The target was a DUF6998 domain-containing protein from Alphaproteobacteria.

Target sequence: MALKLSSKTNSQLLALIADCQNELRSRDVIQSANIVGDLAETYVCSALGLKRQGKSAKGVDAVGPDGTRYEIKGRRLTPWNKSRQLSALRGLDQKPFDVLAGVLFDERFQVQRAALIPYQVVRKRAGPMPRVNAHRFLLKDIVWDMPGVIDITDNVRKAEQAL

Starting minibinder, 85 residues: GESERRRRFRRIQRRLIRWFISRGVSREVLEAELRRAEALFDALDAAGADEDSVRSVLILLNINFAQLLRRARARRRRSRSRRRR

All structures and binding outcomes here were predicted by computation, not measured.

## Variant 1: S56L+N62L

The starting design served as the first reference. On its helix 3, S56 grazed target G148, while N62 hydrogen-bonded to the backbone of target L48 and rested against P65. Set against the reference, S56L+N62L was a far weaker predicted binder. No reliable bound arrangement emerged. Leucine's side chain cannot replace asparagine's hydrogen bond, a plausible cause, though the added bulk at 56 may have contributed.

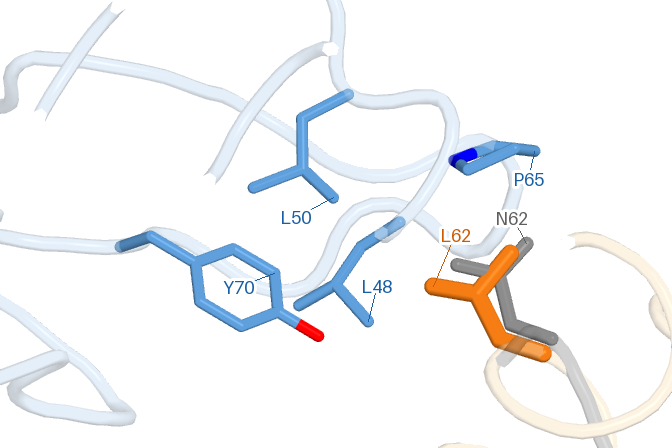
N62L near target L48, L50, P65 and Y70, with the old side chain gray, the new one orange and target residues blue. Here and below, any dashes link polar atoms that lie close in one sampled model; the description keeps to bonds found in a majority of the models.

## Variant 2: R55G+N62D

Binder R55, also on helix 3, lay against target D98 and near the like-charged K95, while binder N62 held the target's L48 backbone. When R55G+N62D was modeled, the complex was greatly destabilized. The binder could not be placed with confidence. Glycine may have loosened the helix, and aspartate's side chain cannot donate a hydrogen bond as asparagine's can.

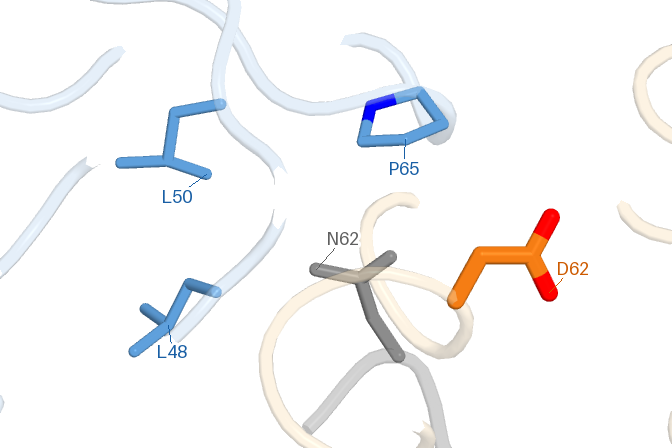
N62D, overlaid on the earlier pose, beside target L48, L50 and P65.

## Variant 3: I12K+D52F

Binder I12, on helix 1, leaned on target D66, and binder D52, on helix 3, only brushed target Q120. I12K+D52F was expected to bind far more strongly than the reference, and it replaced it.

F52 settled against target P118, Q120 and G148, while K12 hardly reached D66. Binder R15 gained contact with D66, and binder N62 left target P65. An aromatic ring covering the proline was the likelier source of the gain, although lysine near an acidic residue could also have helped.

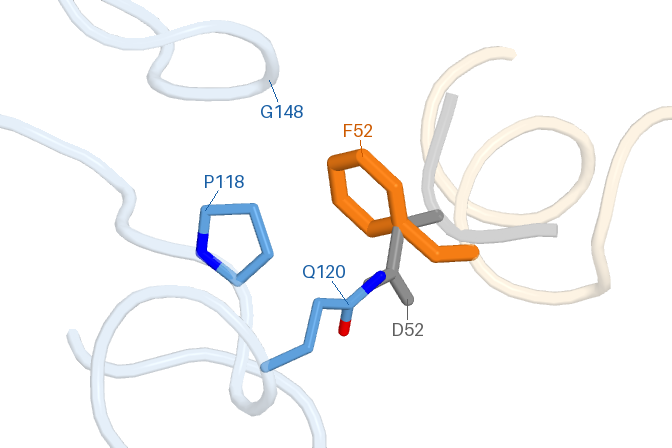
D52F with target P118, Q120 and G148.

## Variant 4: K12L+F52Y

Both new binder residues were edited: K12, at the edge of target D66, and F52, over target P118, Q120 and G148. With K12L+F52Y in place, the binder was predicted to bind worse. L12 stayed marginal to D66. Y52 kept P118 and G148 and hydrogen-bonded to the G148 backbone, but lost Q120. The new bond apparently did not offset the altered ring packing, the lost positive charge, or both.

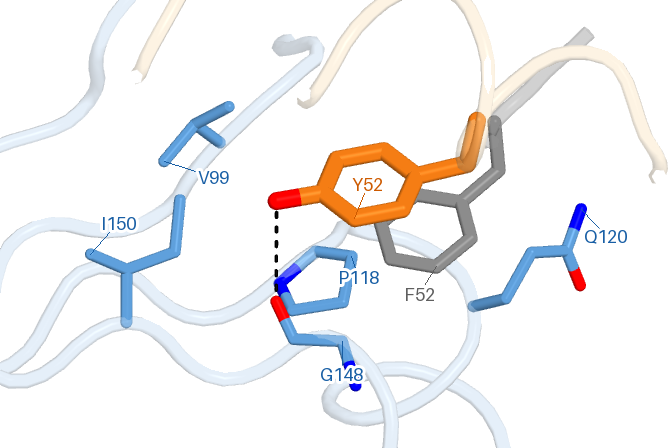
F52Y among target V99, P118, Q120, G148 and I150.

## Variant 5: R55K+I63M

In the reference, binder R55 formed a salt bridge with target D98, and binder I63, further along helix 3, contacted target L48. By comparison, R55K+I63M was a much weaker binder in the model.

K55 lost D98 and only skimmed target T68, whereas M63 kept L48 and added target I152 and N155. Binder N62 regained target P65, but R15 and F52 lost target D66 and Q120, respectively. The shorter lysine seemingly could not stand in for arginine despite its charge, though methionine may also have shifted the fit.

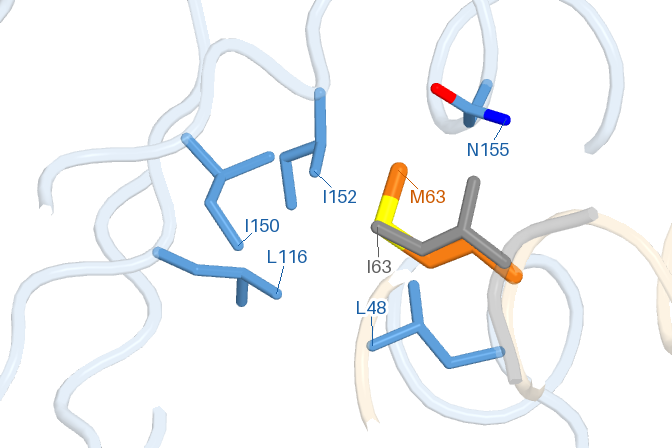
I63M among target L48, L116, I150, I152 and N155.

## Variant 6: L60V+A66G

On binder helix 3, L60 lay against target I150 and A66 against target L48. Modeling L60V+A66G strongly destabilized the complex. V60 scarcely reached I150, and G66 made no lasting contact. Both edits withdrew carbon from a hydrophobic surface, which probably cost packing, and glycine may also have weakened the helix.

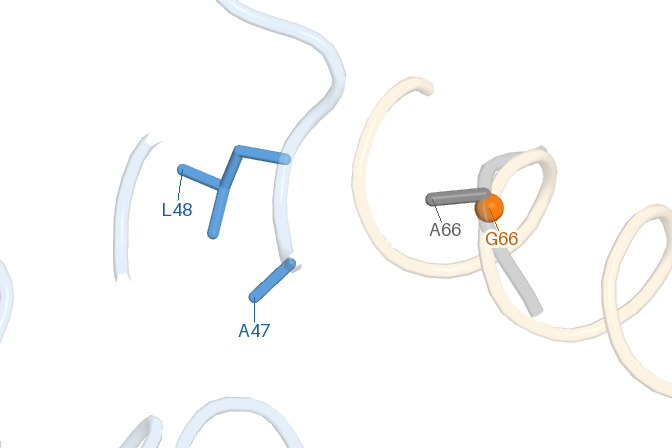
A66G beside target A47 and L48.

## Variant 7: F52W+L58A

Binder F52 covered target P118, Q120 and G148, while L58, on the same helix, grazed target D66. F52W+L58A was expected to show much weaker binding than the reference.

W52 exchanged Q120 for target V99 and hydrogen-bonded to the G148 backbone, and A58 remained peripheral. On binder helix 1, R15 and L16 lost target D66, and W19 lost target G49. The larger ring, or the space left at 58, may have displaced that helix.

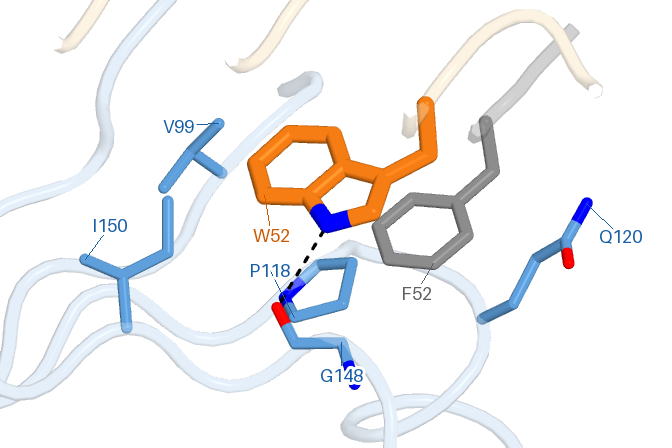
F52W among target V99, P118, Q120, G148 and I150.

## Variant 8: W19T+F52L

Two binder aromatics were replaced: W19, which lay over target G49 and P65, and F52, on the target's P118 patch. With W19T+F52L in place, predicted binding was about the same, and the reference was kept.

T19 retained only P65 and L52 only P118. Binder R23 gained a hydrogen bond to the G49 backbone, while binder R55 came near the positive K95 of the target. Leucine seemed an adequate cover for the proline, although a gain from one edit could have masked a loss from the other.

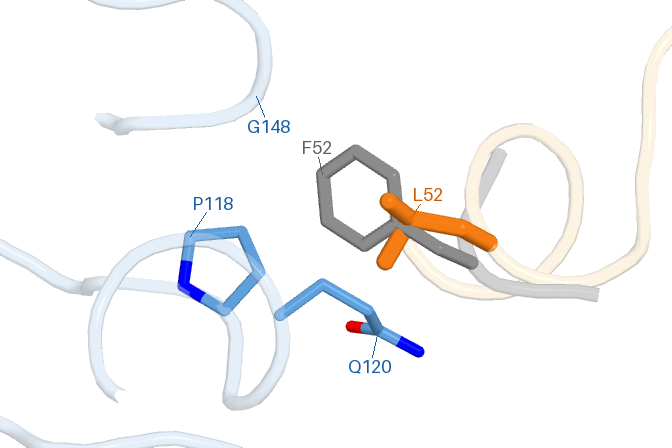
F52L with target P118, Q120 and G148.

## Variant 9: R55M+L58K

Binder R55 paired with target D98, and binder L58 lay just within reach of target D66. Relative to the reference, R55M+L58K was a far weaker predicted binder. The model found no dependable pose. Methionine cannot form a salt bridge, and a lysine one turn away apparently offered no substitute.

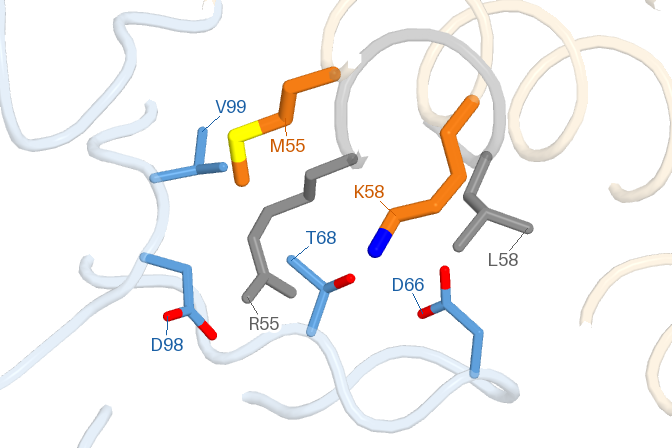
R55M+L58K near target D66, T68, D98 and V99.

## Variant 10: R15E+L58E

Binder R15 rested on target D66, which binder L58 also touched lightly. When R15E+L58E was modeled, the complex was severely destabilized. Its geometry was too uncertain to assign contacts, but repulsion between the new glutamates and D66 was a reasonable inference.

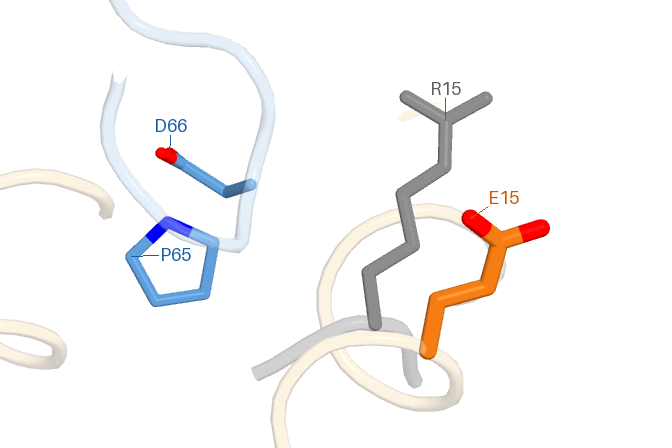
R15E, overlaid on the earlier pose, beside target P65 and D66.

## Variant 11: F52M+I63A

Binder F52 and I63 met the target around P118 and at L48, respectively. F52M+I63A was expected to bind far more weakly than the reference. No convincing complex formed. Alanine probably left the hydrophobic surface around L48 underfilled, and flexible methionine may have covered P118 less well than a ring.

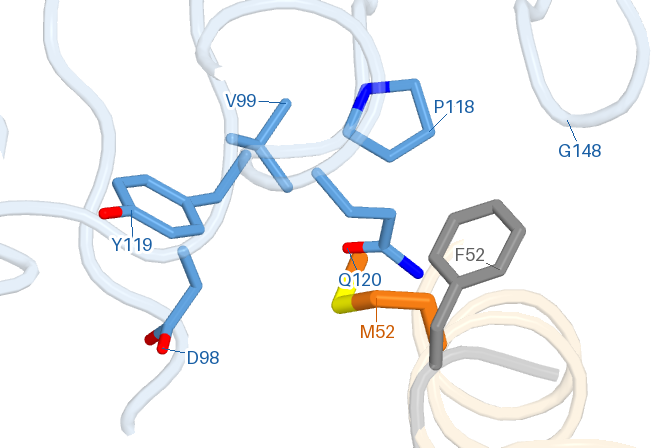
F52M, overlaid on the earlier pose, near target P118, Y119, Q120 and G148.

## Variant 12: R15Y+R55E

Binder R15 and R55 each faced a target aspartate, D66 and D98 respectively. With R15Y+R55E in place, computed binding was far worse. The binder had no well-defined placement. Charge reversal at 55 likely turned attraction to D98 into repulsion, while the tyrosine's share could not be separated.

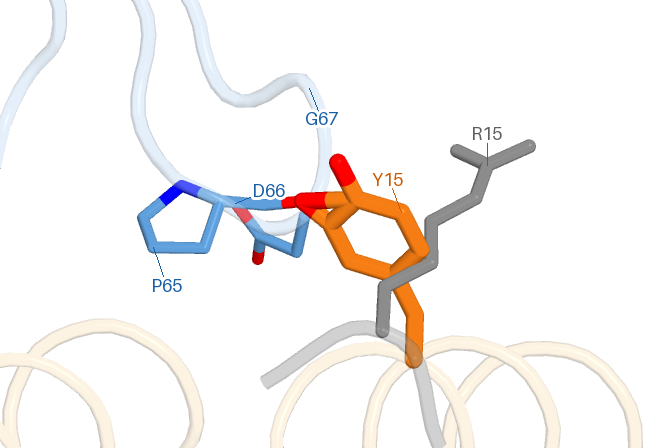
R15Y beside target P65, D66 and G67.

## Variant 13: F52L+I63E

Binder F52 sat on the target's P118 patch, and binder I63 on target L48. Set against the reference, F52L+I63E was a much weaker modeled binder. It yielded no trustworthy pose. Because F52L had been tolerated alongside W19T, suspicion fell mainly on the glutamate, whose charge would be costly to bury against nonpolar residues.

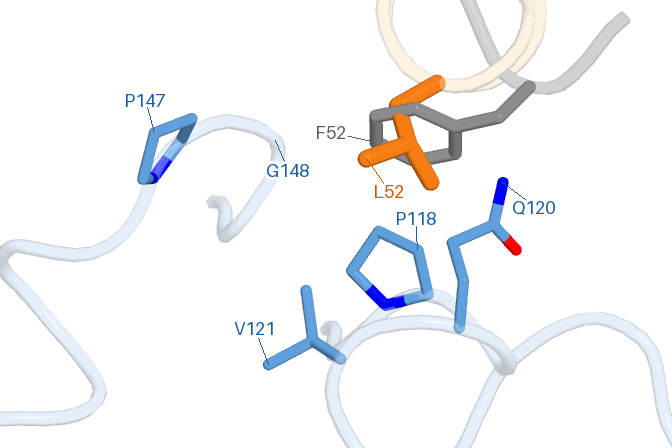
F52L among target P118, Q120, V121, P147 and G148.

## Variant 14: R15A+W19S

On binder helix 1, R15 contacted target D66, and W19 spanned target G49 and P65. When R15A+W19S was modeled, the complex was stabilized, and this variant became the reference.

A15 only brushed P65 and D66, and S19 kept P65. Binder K12 now lay against D66, while binder R23 rested on G49 and hydrogen-bonded to its backbone. That bond had also appeared with W19T+F52L, suggesting that removing tryptophan made room for R23. K12 may likewise have taken over from R15.

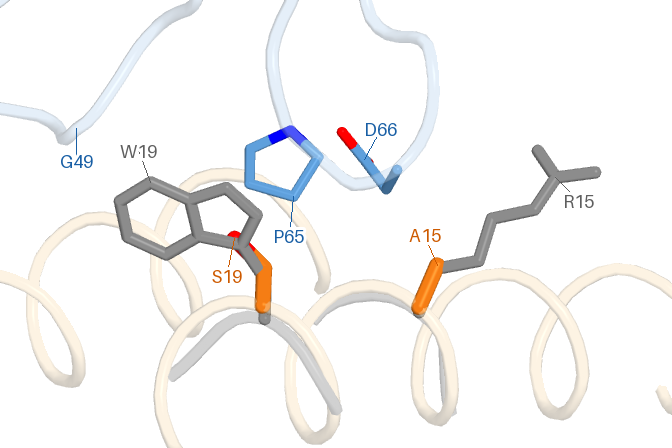
R15A+W19S with target G49, P65 and D66.

## Variant 15: F52E+I59P

In the new reference, binder F52 touched target Y119 and Q120, and I59, on the same helix, touched target I150. F52E+I59P was predicted to show far weaker binding. No pose could be assigned reliably. Proline probably disrupted the main binding helix, and glutamate put an acid back at 52 in place of a nonpolar ring.

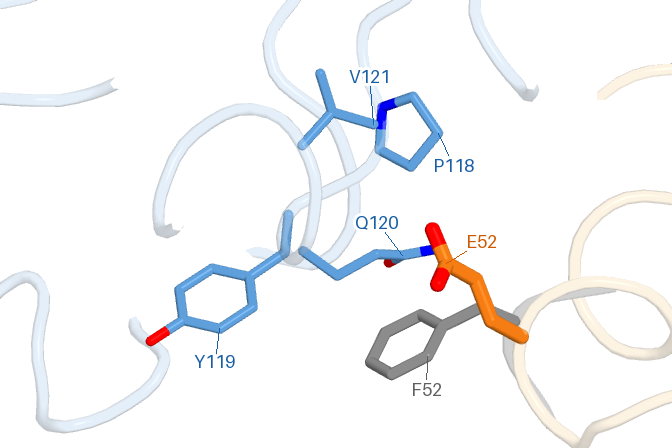
F52E, overlaid on the earlier pose, near target P118, Y119, Q120 and V121.

## Variant 16: I63R+R70Q

Binder I63 leaned on target L48, while R70, later in helix 3, skimmed target A47, N155 and K158. With I63R+R70Q in place, the binder was predicted to bind much worse. It adopted a different pose, with R63 hydrogen-bonded to the backbone of target S46 and lying along L48 and G49. Q70 had no persistent contact. A long, charged residue at 63 may have been unable to occupy the original hydrophobic site.

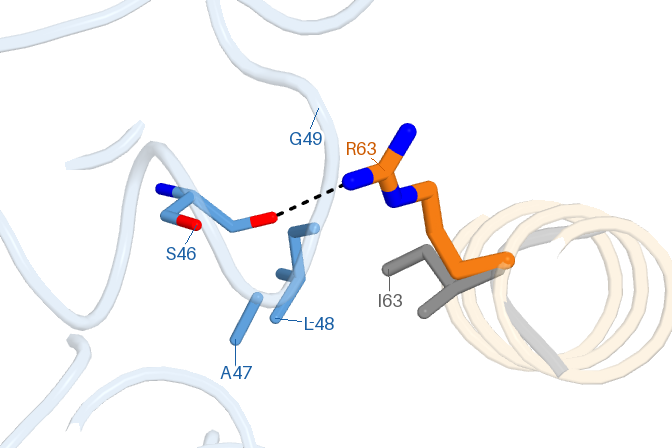
I63R, with the old binder overlaid on the new pose, near target S46, A47, L48 and G49.

## Variant 17: L60Q+I63V

Binder L60 contacted target I150, and binder I63 contacted target L48. Compared with the reference, L60Q+I63V was a stronger predicted binder, and both edits were kept.

Q60 maintained contact with I150, V63 moved from L48 to target I150 and I152, and binder I59 gained target T68 and V99. The slightly smaller valine may have let helix 3 seat more closely on the target's strands, with glutamine long enough to preserve the contact at 60. Neither edit was tested alone.

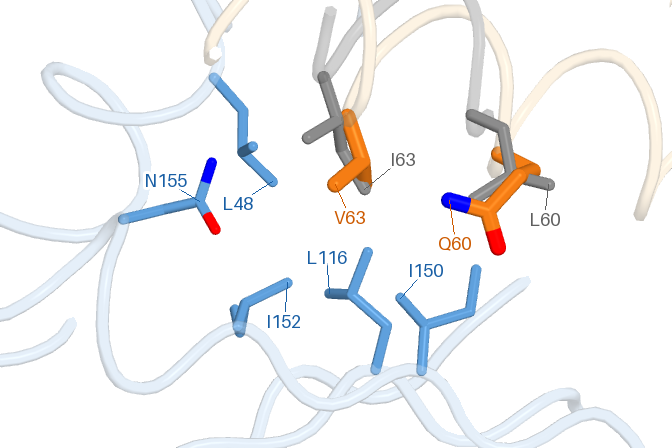
L60Q+I63V among target L48, L116, I150, I152 and N155.

## Final design

The best design was variant 17, carrying I12K+R15A+W19S+D52F+L60Q+I63V. It was predicted to bind far better than the start, with a confidently modeled interface.

Final sequence: GESERRRRFRRKQRALIRSFISRGVSREVLEAELRRAEALFDALDAAGADEFSVRSVLIQLNVNFAQLLRRARARRRRSRSRRRR

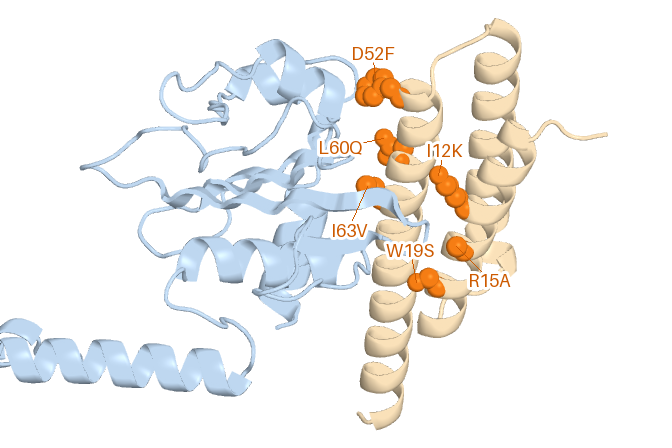
The final complex, with the target pale blue, the binder pale orange and side chains that differ from the start as orange spheres.

## What the predictions favored

Binder helix 3 carried the core of the interface. The predictions favored compact nonpolar residues there: I59 on target T68, V99 and I150, V63 on target I150 and I152, and A66 on target L48. Position 60 accepted leucine or glutamine, both long enough to reach I150. Position 52 suited phenylalanine near target Q120, with leucine tolerated in one pairing. Binder R55 against target D98 and binder N62 bonded to the L48 backbone appeared worth preserving, while R70 extended the interface to target K158.

On helix 1, the favored combination was small residues at 15 and 19, with K12 and L16 on the target's P65–D66 loop and R23 bonded to the backbone of target G49.

The predictions disfavored replacing R55 or N62, placing acids opposite target D66 or D98, putting a charged residue, alanine or methionine at 63, enlarging the ring at 52, and introducing glycine or proline into helix 3. Because all edits came in pairs, these single-position preferences remained inferences.